# Nanobody mutations at the surface of a cyanobacterial MPN protein

The target is a Mov34/MPN/PAD-1 family protein from Cyanophyceae, possibly a single domain of it. The site spans helices, strand edges and the loops around them, and the binder is a 126-residue nanobody.

Target sequence: MALHLSAEHLRAIRQHGEQAFPYEGCGILIGELKGADKIVHELWAVANTWDQAENPLADGESSRRRFLIDPADFKRANDHAVRKGLGILGTYHSHPNHAAVPSEFDRQHAFPWGFSCVIVSVREGKAEEVASWVLDEQEQPQREPMQIWEDKSLPSLVARAG

Starting nanobody: QVQLQESGGGLVQAGGSLRLSCAASGSIIRFGAAGWYRQAPGKEREFVAGISFRGSTLYADSVKGRFTISRDNAKNTVYLQMNSLKPEDTAVYYCAVSFSFFRNDLRRLKTEADYWGQGTQVTVSS

The predicted pose of the binder on its target:
């Protein structure tokens, strides 16, 4: 059970985290399920709307420590994905000057059922660790294995299966 | 477009029960908030019940104690168990879903719903 990203997807996530620093950047993962594996096809970078008016989750923190994806962006992404025979797999967001580990706020709010939560740590404007997380049956974050594919490479496992 | 498919409607005697189901198309879609609305002939569509992604529920006063909303995340489905049905419960029942994953405000589901079902008729005879 792994999340599969291309090298280009990983670079885009890291770049978005760096560009958003010192705020949290965020986006949507679109792709397909193959068995227990999640295959990312597209990334949708979206605005972090945490600081905008009418935030029902407001808790005194700013978009330096929180993210909020507009439901309209989720709808647009979902409509697009369904038209292509795909679905939303999860989200990504950045942690300015913090580890790529979900906060308690992330656990409560960033993990719709079955979604991957990809976090990039960005320290002093430079992207560092990228990790993917899913909730277990007790709603506790567990690290999700990530596999990164180069565009021109095939894994040796494909040759062995084929 | 995402399709919501209601099922379980029909004709039932007063005092009887029905269970409505609402399934979303797409194998991985999990909704943040879901709810049921109903519309009787000549009336506006009214809220019946809502459920958040974490299971918090809200009911219209007219159905509280008789109807139960629930969800089955494995089946990507929301249910409405309707007990002690009355003739005034006769209506077309609509499922609604919102992508407010980071919100728990069920009162806004009618105005912020991203998808609506086509509706299923419930008829309660006296």
């Amino acid at each position: 059970m792994a999340l599969h990203l291309s090298a280009e997807h990983l670079r885009a996530i890291r770049q978005h985290g760096e560009q958003a620093f010192p705020y949290e950047g965020c986006g949507i993962l679109i792709g397909e399920l193959k068995g227990a594996d999640k295959i990312v096809h597209e990334l949708w970078a979206v605005a972090n709307t945490w600081d905008q008016a009418e935030n029902p989750l407001a808790d005194g923190e700013s978009s330096r420590r929180r993210f909020l994806i507009d439901p309209a962006d989720f709808k647009r992404a979902n409509d697009h994905a369904v038209r292509k025979g795909l679905g939303i797999l999860g989200t990504y967001h950045s942690h300015p000057n913090h580890a790529a580990v979900p906060s308690e706020f992330d656990r409560q709010h960033a993990f719709p059922w079955g979604f991957s939560c990809v976090i990039v740590s960005v320290r002093e404007g430079k992207a560092e660790e990228v990790a993917s997380w899913v909730l277990d049956e007790q709603e506790q974050p567990q690290r999700e294995p990530m596999q990164i594919w180069e565009d021109k490479s095939l894994p040796s496992l494909v040759a062995r299966a084929g | 477009q995402v399709q919501l498919q209601e099922s379980g409607g029909g004709l039932v005697q007063a005092g009887g029960s029905l269970r409505l189901s609402c399934a979303a198309s797409g194998s991985i879609i999990r909704f943040g908030a879901a709810g049921w609305y109903r519309q009787a002939p000549g009336k506006e569509r009214e809220f019946v019940a809502g459920i958040s992604f974490r299971g918090s529920t809200l009911y219209a006063d007219s159905v509280k104690g008789r109807f139960t909303i629930s969800r089955d995340n494995a089946k990507n489905t929301v249910y409405l168990q309707m007990n002690s049905l009355k003739p005034e419960d006769t209506a077309v029942y609509y499922c609604a879903v919102s992508f407010s994953f980071f919100r728990n405000d069920l009162r806004r589901l009618k105005t912020e719903a991203d998808y609506w079902g086509q509706g299923t008729q419930v008829t309660v005879s006296s």

All structures are computed, and every ranking reflects a prediction about the interface, with nothing measured. Residues are numbered sequentially along each chain, without an antibody numbering scheme. Each candidate is built on and compared with the template, the best design so far, which is initially the starting nanobody.

## CDR1 and CDR2 at the target's 107–113 segment

The first candidate combines R30W, F53D and Y115K, and it ranks much lower. In the template, binder Arg30 lies against target Trp113 and hydrogen-bonds to its backbone, while binder Phe53 grazes Gln108 and Trp113. Tyr115 in CDR3 hydrogen-bonds to target Asn78 and Asp79. The candidate has no reliable pose, so the loss of these hydrogen bonds is only a possible cause.

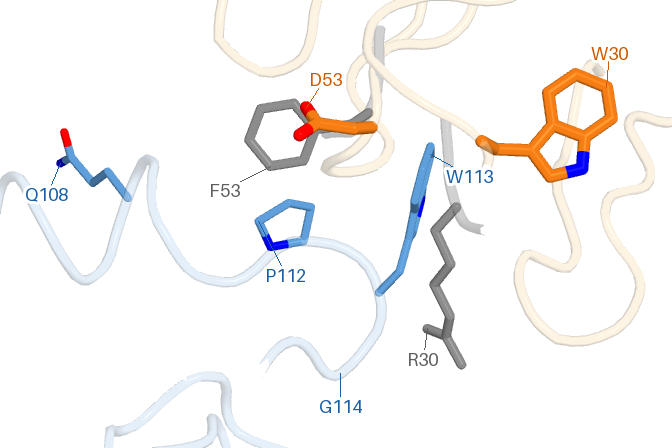
R30W and F53D near target Gln108, Pro112 and Trp113, with old side chains gray, new ones orange and target residues blue. These views use one predicted model apiece and draw its polar contacts as dashes; the text goes by what most predictions agree on, which may be fewer bonds.

R54Y, in CDR2, ranks far lower and yields no dependable pose. Binder Arg54 hydrogen-bonds to the backbone of target Arg107 and Gln108, rests on Gln108 and forms a salt bridge with Glu139. Tyrosine removes the like charge near Arg107, but arginine's reach and hydrogen bonding appear to matter more.

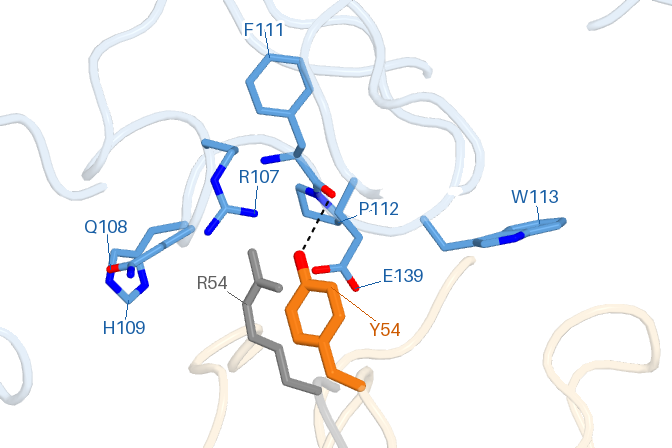
R54Y beside target Arg107, Gln108 and Glu139.

## CDR3 along the target's helix and adjoining loops

With D114R, the design again falls far below the template. Binder Asp114 sits against Lys75 on a target helix. No trustworthy pose emerges for arginine, whose length and positive charge plausibly suit that lysine poorly.

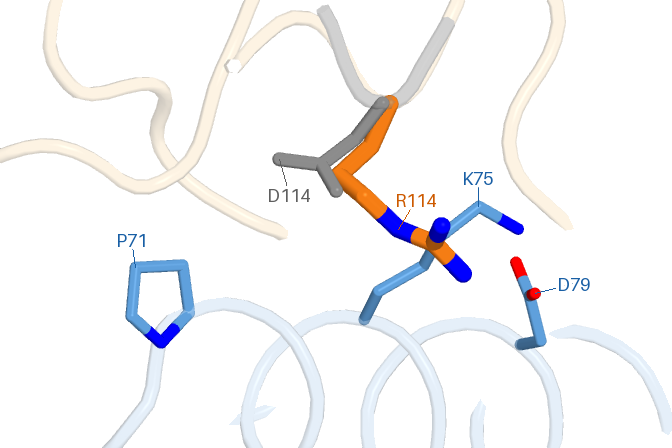
D114R overlaid on the earlier design's pose, near target Pro71, Lys75 and Asp79.

F102Y together with D114Y ranks lower. Binder Phe102 nestles among target Leu57, Phe67, Leu68, Phe74, His109 and Ala110. One mutation adds a hydroxyl to this largely nonpolar pocket, and the other puts a large ring beside Lys75. Either could interfere, and the pose is too uncertain to tell.

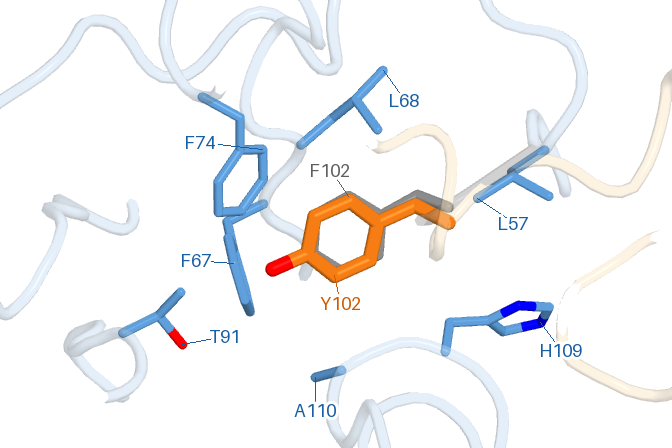
F102Y among target Leu57, Phe67, Leu68, Phe74 and His109.

Pairing S100Y with D114N gives a lower rank. Binder Tyr100 lies against target Pro71, which serine only brushed, and Asn114 keeps the Lys75 contact. Elsewhere, binder Arg54 stops resting on Gln108. These modest changes do not clearly explain the drop.

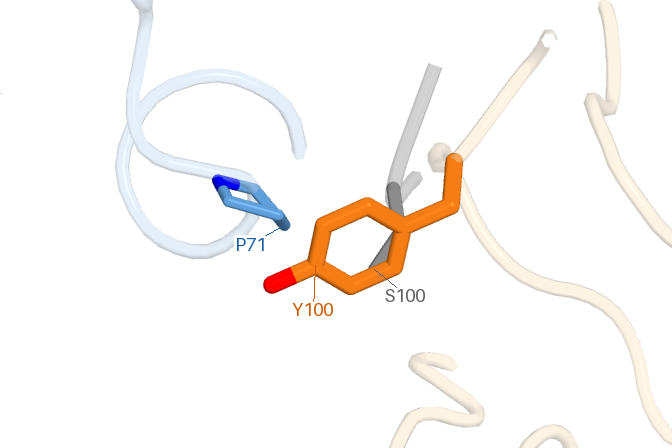
S100Y next to target Pro71.

The candidate carrying S27R, F53R and F102I ranks much lower and cannot be placed with confidence. Binder Ser27 had no lasting target contact, and Phe53 only light ones. Added positive charge or the loss of the pocket-filling ring at 102 could be responsible, but the effects cannot be separated.

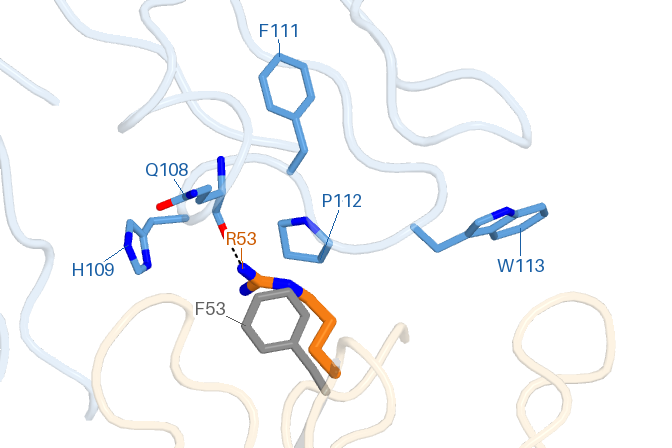
F53R near target Gln108, Phe111 and Trp113.

D114A ranks higher and becomes the template. Alanine touches target Lys75 as aspartate did, although binder Asn73 loses its contact with Trp113. Aspartate made no salt bridge with that lysine, so a small nonpolar side chain may supply the same contact without the cost of partly burying a charge.

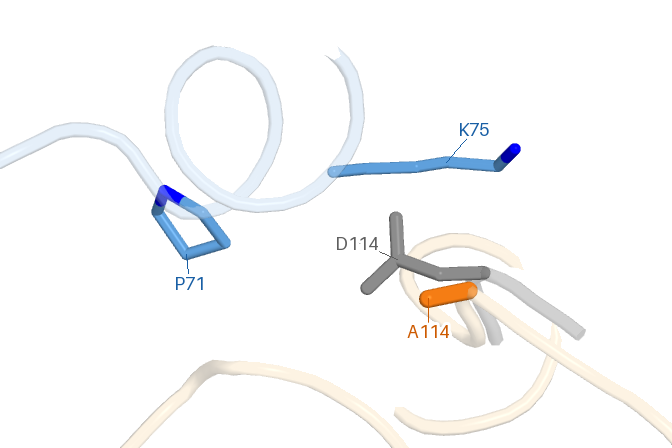
D114A beside target Pro71 and Lys75.

F102Q leaves the rank about level, and the template stays. In this template, binder Phe102 contacts only target Leu57 and His109. Glutamine skims those residues and Leu68, while binder Ile28 loses touch with Gly87. The ring therefore seems dispensable here.

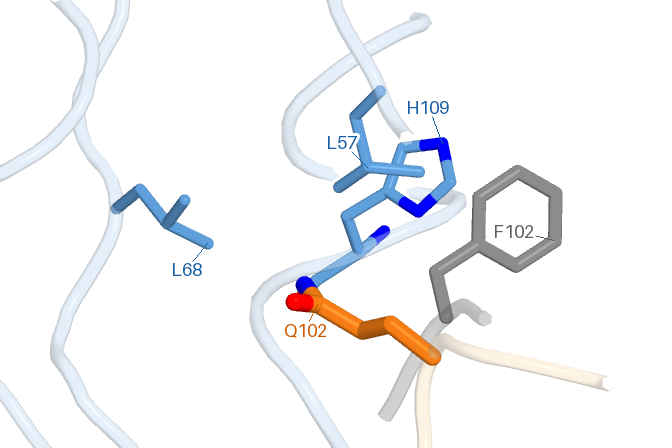
F102Q near target Leu57, Leu68 and His109.

## The flanks of the site

R54T, R103F and N104G together rank lower. Binder Thr54 gives up arginine's bonds to target Gln108 and Glu139. Phe103 loses the contact arginine made with target Pro56, which Gly104 only grazes, where asparagine had no lasting contact. The pose shifts: binder Phe53 reaches Trp113 and binder Ala113 reaches Pro71 and Ala72, but Ile28, Phe99 and Ala114 each lose packing. The result agrees with a need for Arg54 without isolating it.

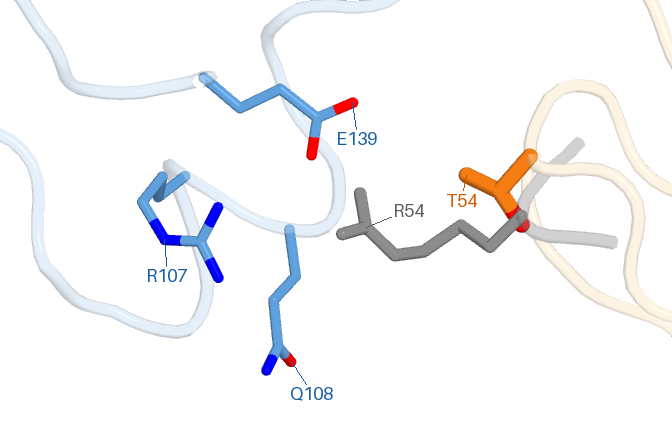
R54T near target Arg107, Gln108 and Glu139.

Combining I29Y with S100L lifts the design to a higher rank, and both mutations carry forward. Binder Ile29 hardly reached target Asn78, whereas tyrosine lies against Leu33 and Phe115. Leu100 settles on target Pro71, which serine scarcely met. Binder Ser27 gains a hydrogen bond to the Leu86 backbone, while Ile28 leaves Gly87. Fuller coverage of nonpolar surface probably explains the gain, though neither mutation can be credited alone.

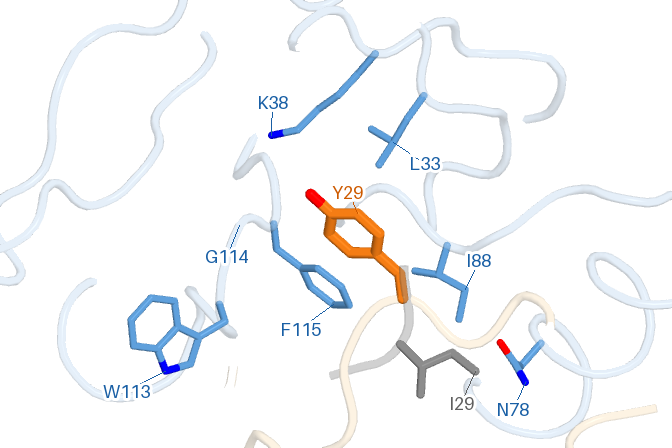
I29Y among target Leu33, Asn78, Ile88 and Phe115.

## The helix face and neighboring nonpolar patches

A114F ranks far lower, with no reliable pose to replace the one in which binder Ala114 meets target Lys75. Phenylalanine is nonpolar like alanine, so size is the likely problem. That reading also fits the lower ranks of candidates with arginine or tyrosine here.

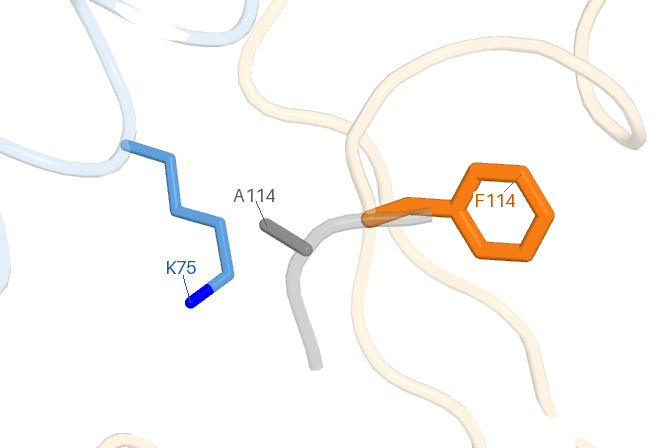
A114F beside target Lys75.

A lower rank follows F101M. Binder Phe101 fits against target Phe74, Pro112 and Phe115. Methionine keeps Pro112 and Phe115 but misses Phe74, and binder Arg54 no longer rests on Gln108. A flat, rigid ring seems to span this aromatic patch better than a flexible chain does.

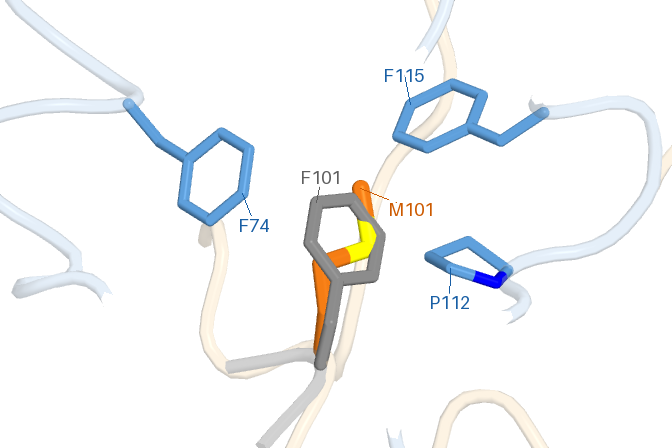
F101M against target Phe74, Pro112 and Phe115.

The candidate with R30F, F102Q and N104D ranks higher and replaces the template. At binder position 30, arginine bonded to the target Trp113 backbone and lay against Trp113 and Phe115, whereas phenylalanine meets the nonpolar Ile88, Pro112 and Phe115. Gln102 keeps phenylalanine's contact with target Leu68 and trades Leu57 and His109 for hydrogen bonds to the backbone of Phe67 and Ile69. Position 104 stays clear of the target, while binder Val2 picks up Val82 and Arg103 picks up Leu68.

F102Q made no such bonds and no real difference on an earlier template. Its new role may therefore depend on the surrounding mutations, and the gain belongs to the combination.

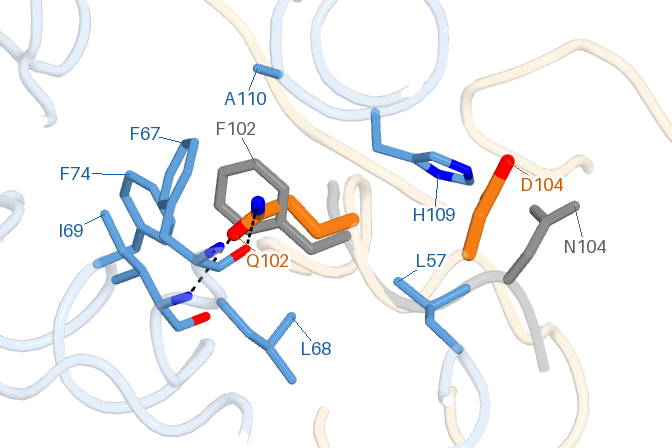
F102Q and N104D near target Phe67, Leu68 and Ile69.

Y29M, L100H and F101N put the design much lower. Binder Met29 loses tyrosine's contacts, now with target Leu33, Gly87 and Leu89. Asn101 leaves Phe74, Pro112 and Phe115 and only brushes His109. His100 still meets Pro71, as leucine did, and binder Phe53 gains Trp113. Removing the rings at 29 and 101 is the likeliest cause.

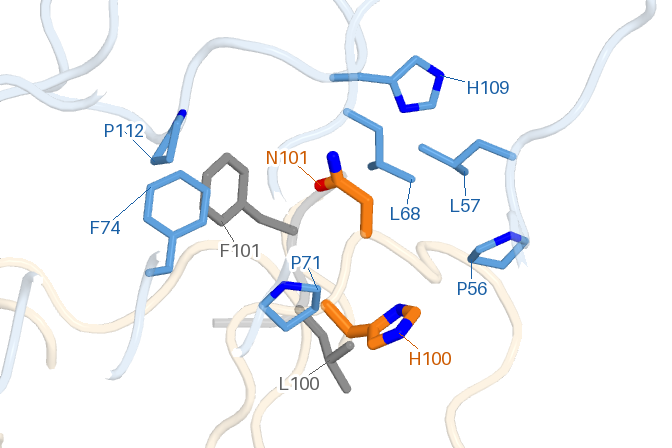
F101N and L100H near target Pro71, Phe74, His109 and Pro112.

Y29F with R103G ranks lower. Binder Phe29 retains target Leu33 and Gly87 but loses Leu89, and Gly103 swaps arginine's contacts with Pro56 and Leu68 for a slight touch on Leu57. Binder Phe30 slips from Ile88 and Pro112 toward Gly114, and Val2 leaves Val82. New contacts from binder Phe53 to Trp113 and Gln102 to His109 apparently do not compensate. The missing hydroxyl, a more flexible CDR3 or both may be responsible.

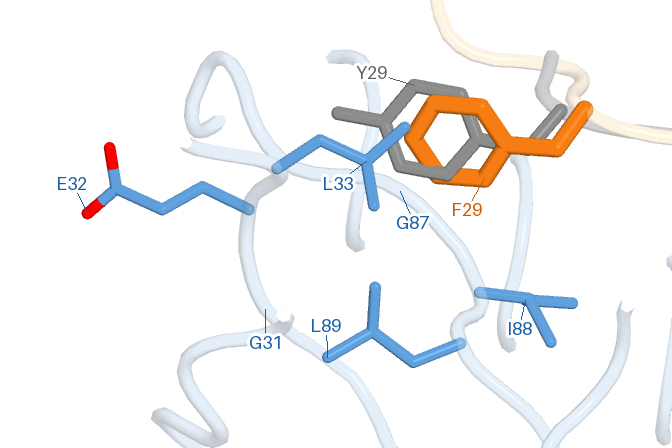
Y29F near target Leu33, Gly87 and Leu89.

## What the target wants from a binder

The best design carries I29Y, R30F, S100L, F102Q, N104D and D114A. It ranks far higher than the starting nanobody, and its interface is predicted with confidence.

Final nanobody: QVQLQESGGGLVQAGGSLRLSCAASGSIYFFGAAGWYRQAPGKEREFVAGISFRGSTLYADSVKGRFTISRDNAKNTVYLQMNSLKPEDTAVYYCAVSFLFQRDDLRRLKTEAAYWGQGTQVTVSS

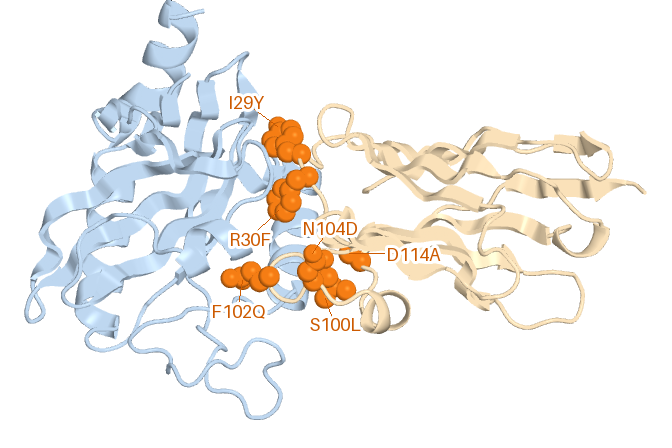
The final complex, with the target pale blue, the binder pale orange and side chains that differ from the start as orange spheres.

The predictions favor aromatic side chains over the target's nonpolar patches. Binder Phe101 covers Phe74, Pro112 and Phe115, Phe30 adjoins it on Ile88, Pro112 and Phe115, and Tyr29 covers Leu33, Gly87 and Leu89. Along the target helix, binder Phe99, which is never varied, spans Pro71 to Asn78, with Leu100 on Pro71 and a small alanine at 114 against Lys75.

The favored polar groups mostly meet target backbone: binder Arg54 at Arg107 and Gln108, Gln102 at Phe67 and Ile69, and Ser27 at Leu86. Binder Tyr115 also hydrogen-bonds to Asn78 and Asp79, and the long Arg103 side chain lies on Pro56 and Leu68.

Single mutations give the firmest support to Arg54, Phe101 and Ala114, while the other preferences rest on combined changes or modelled contacts. The predictions disfavor replacing Arg54, removing the ring at 101, and placing a bulky or positively charged side chain at binder position 114.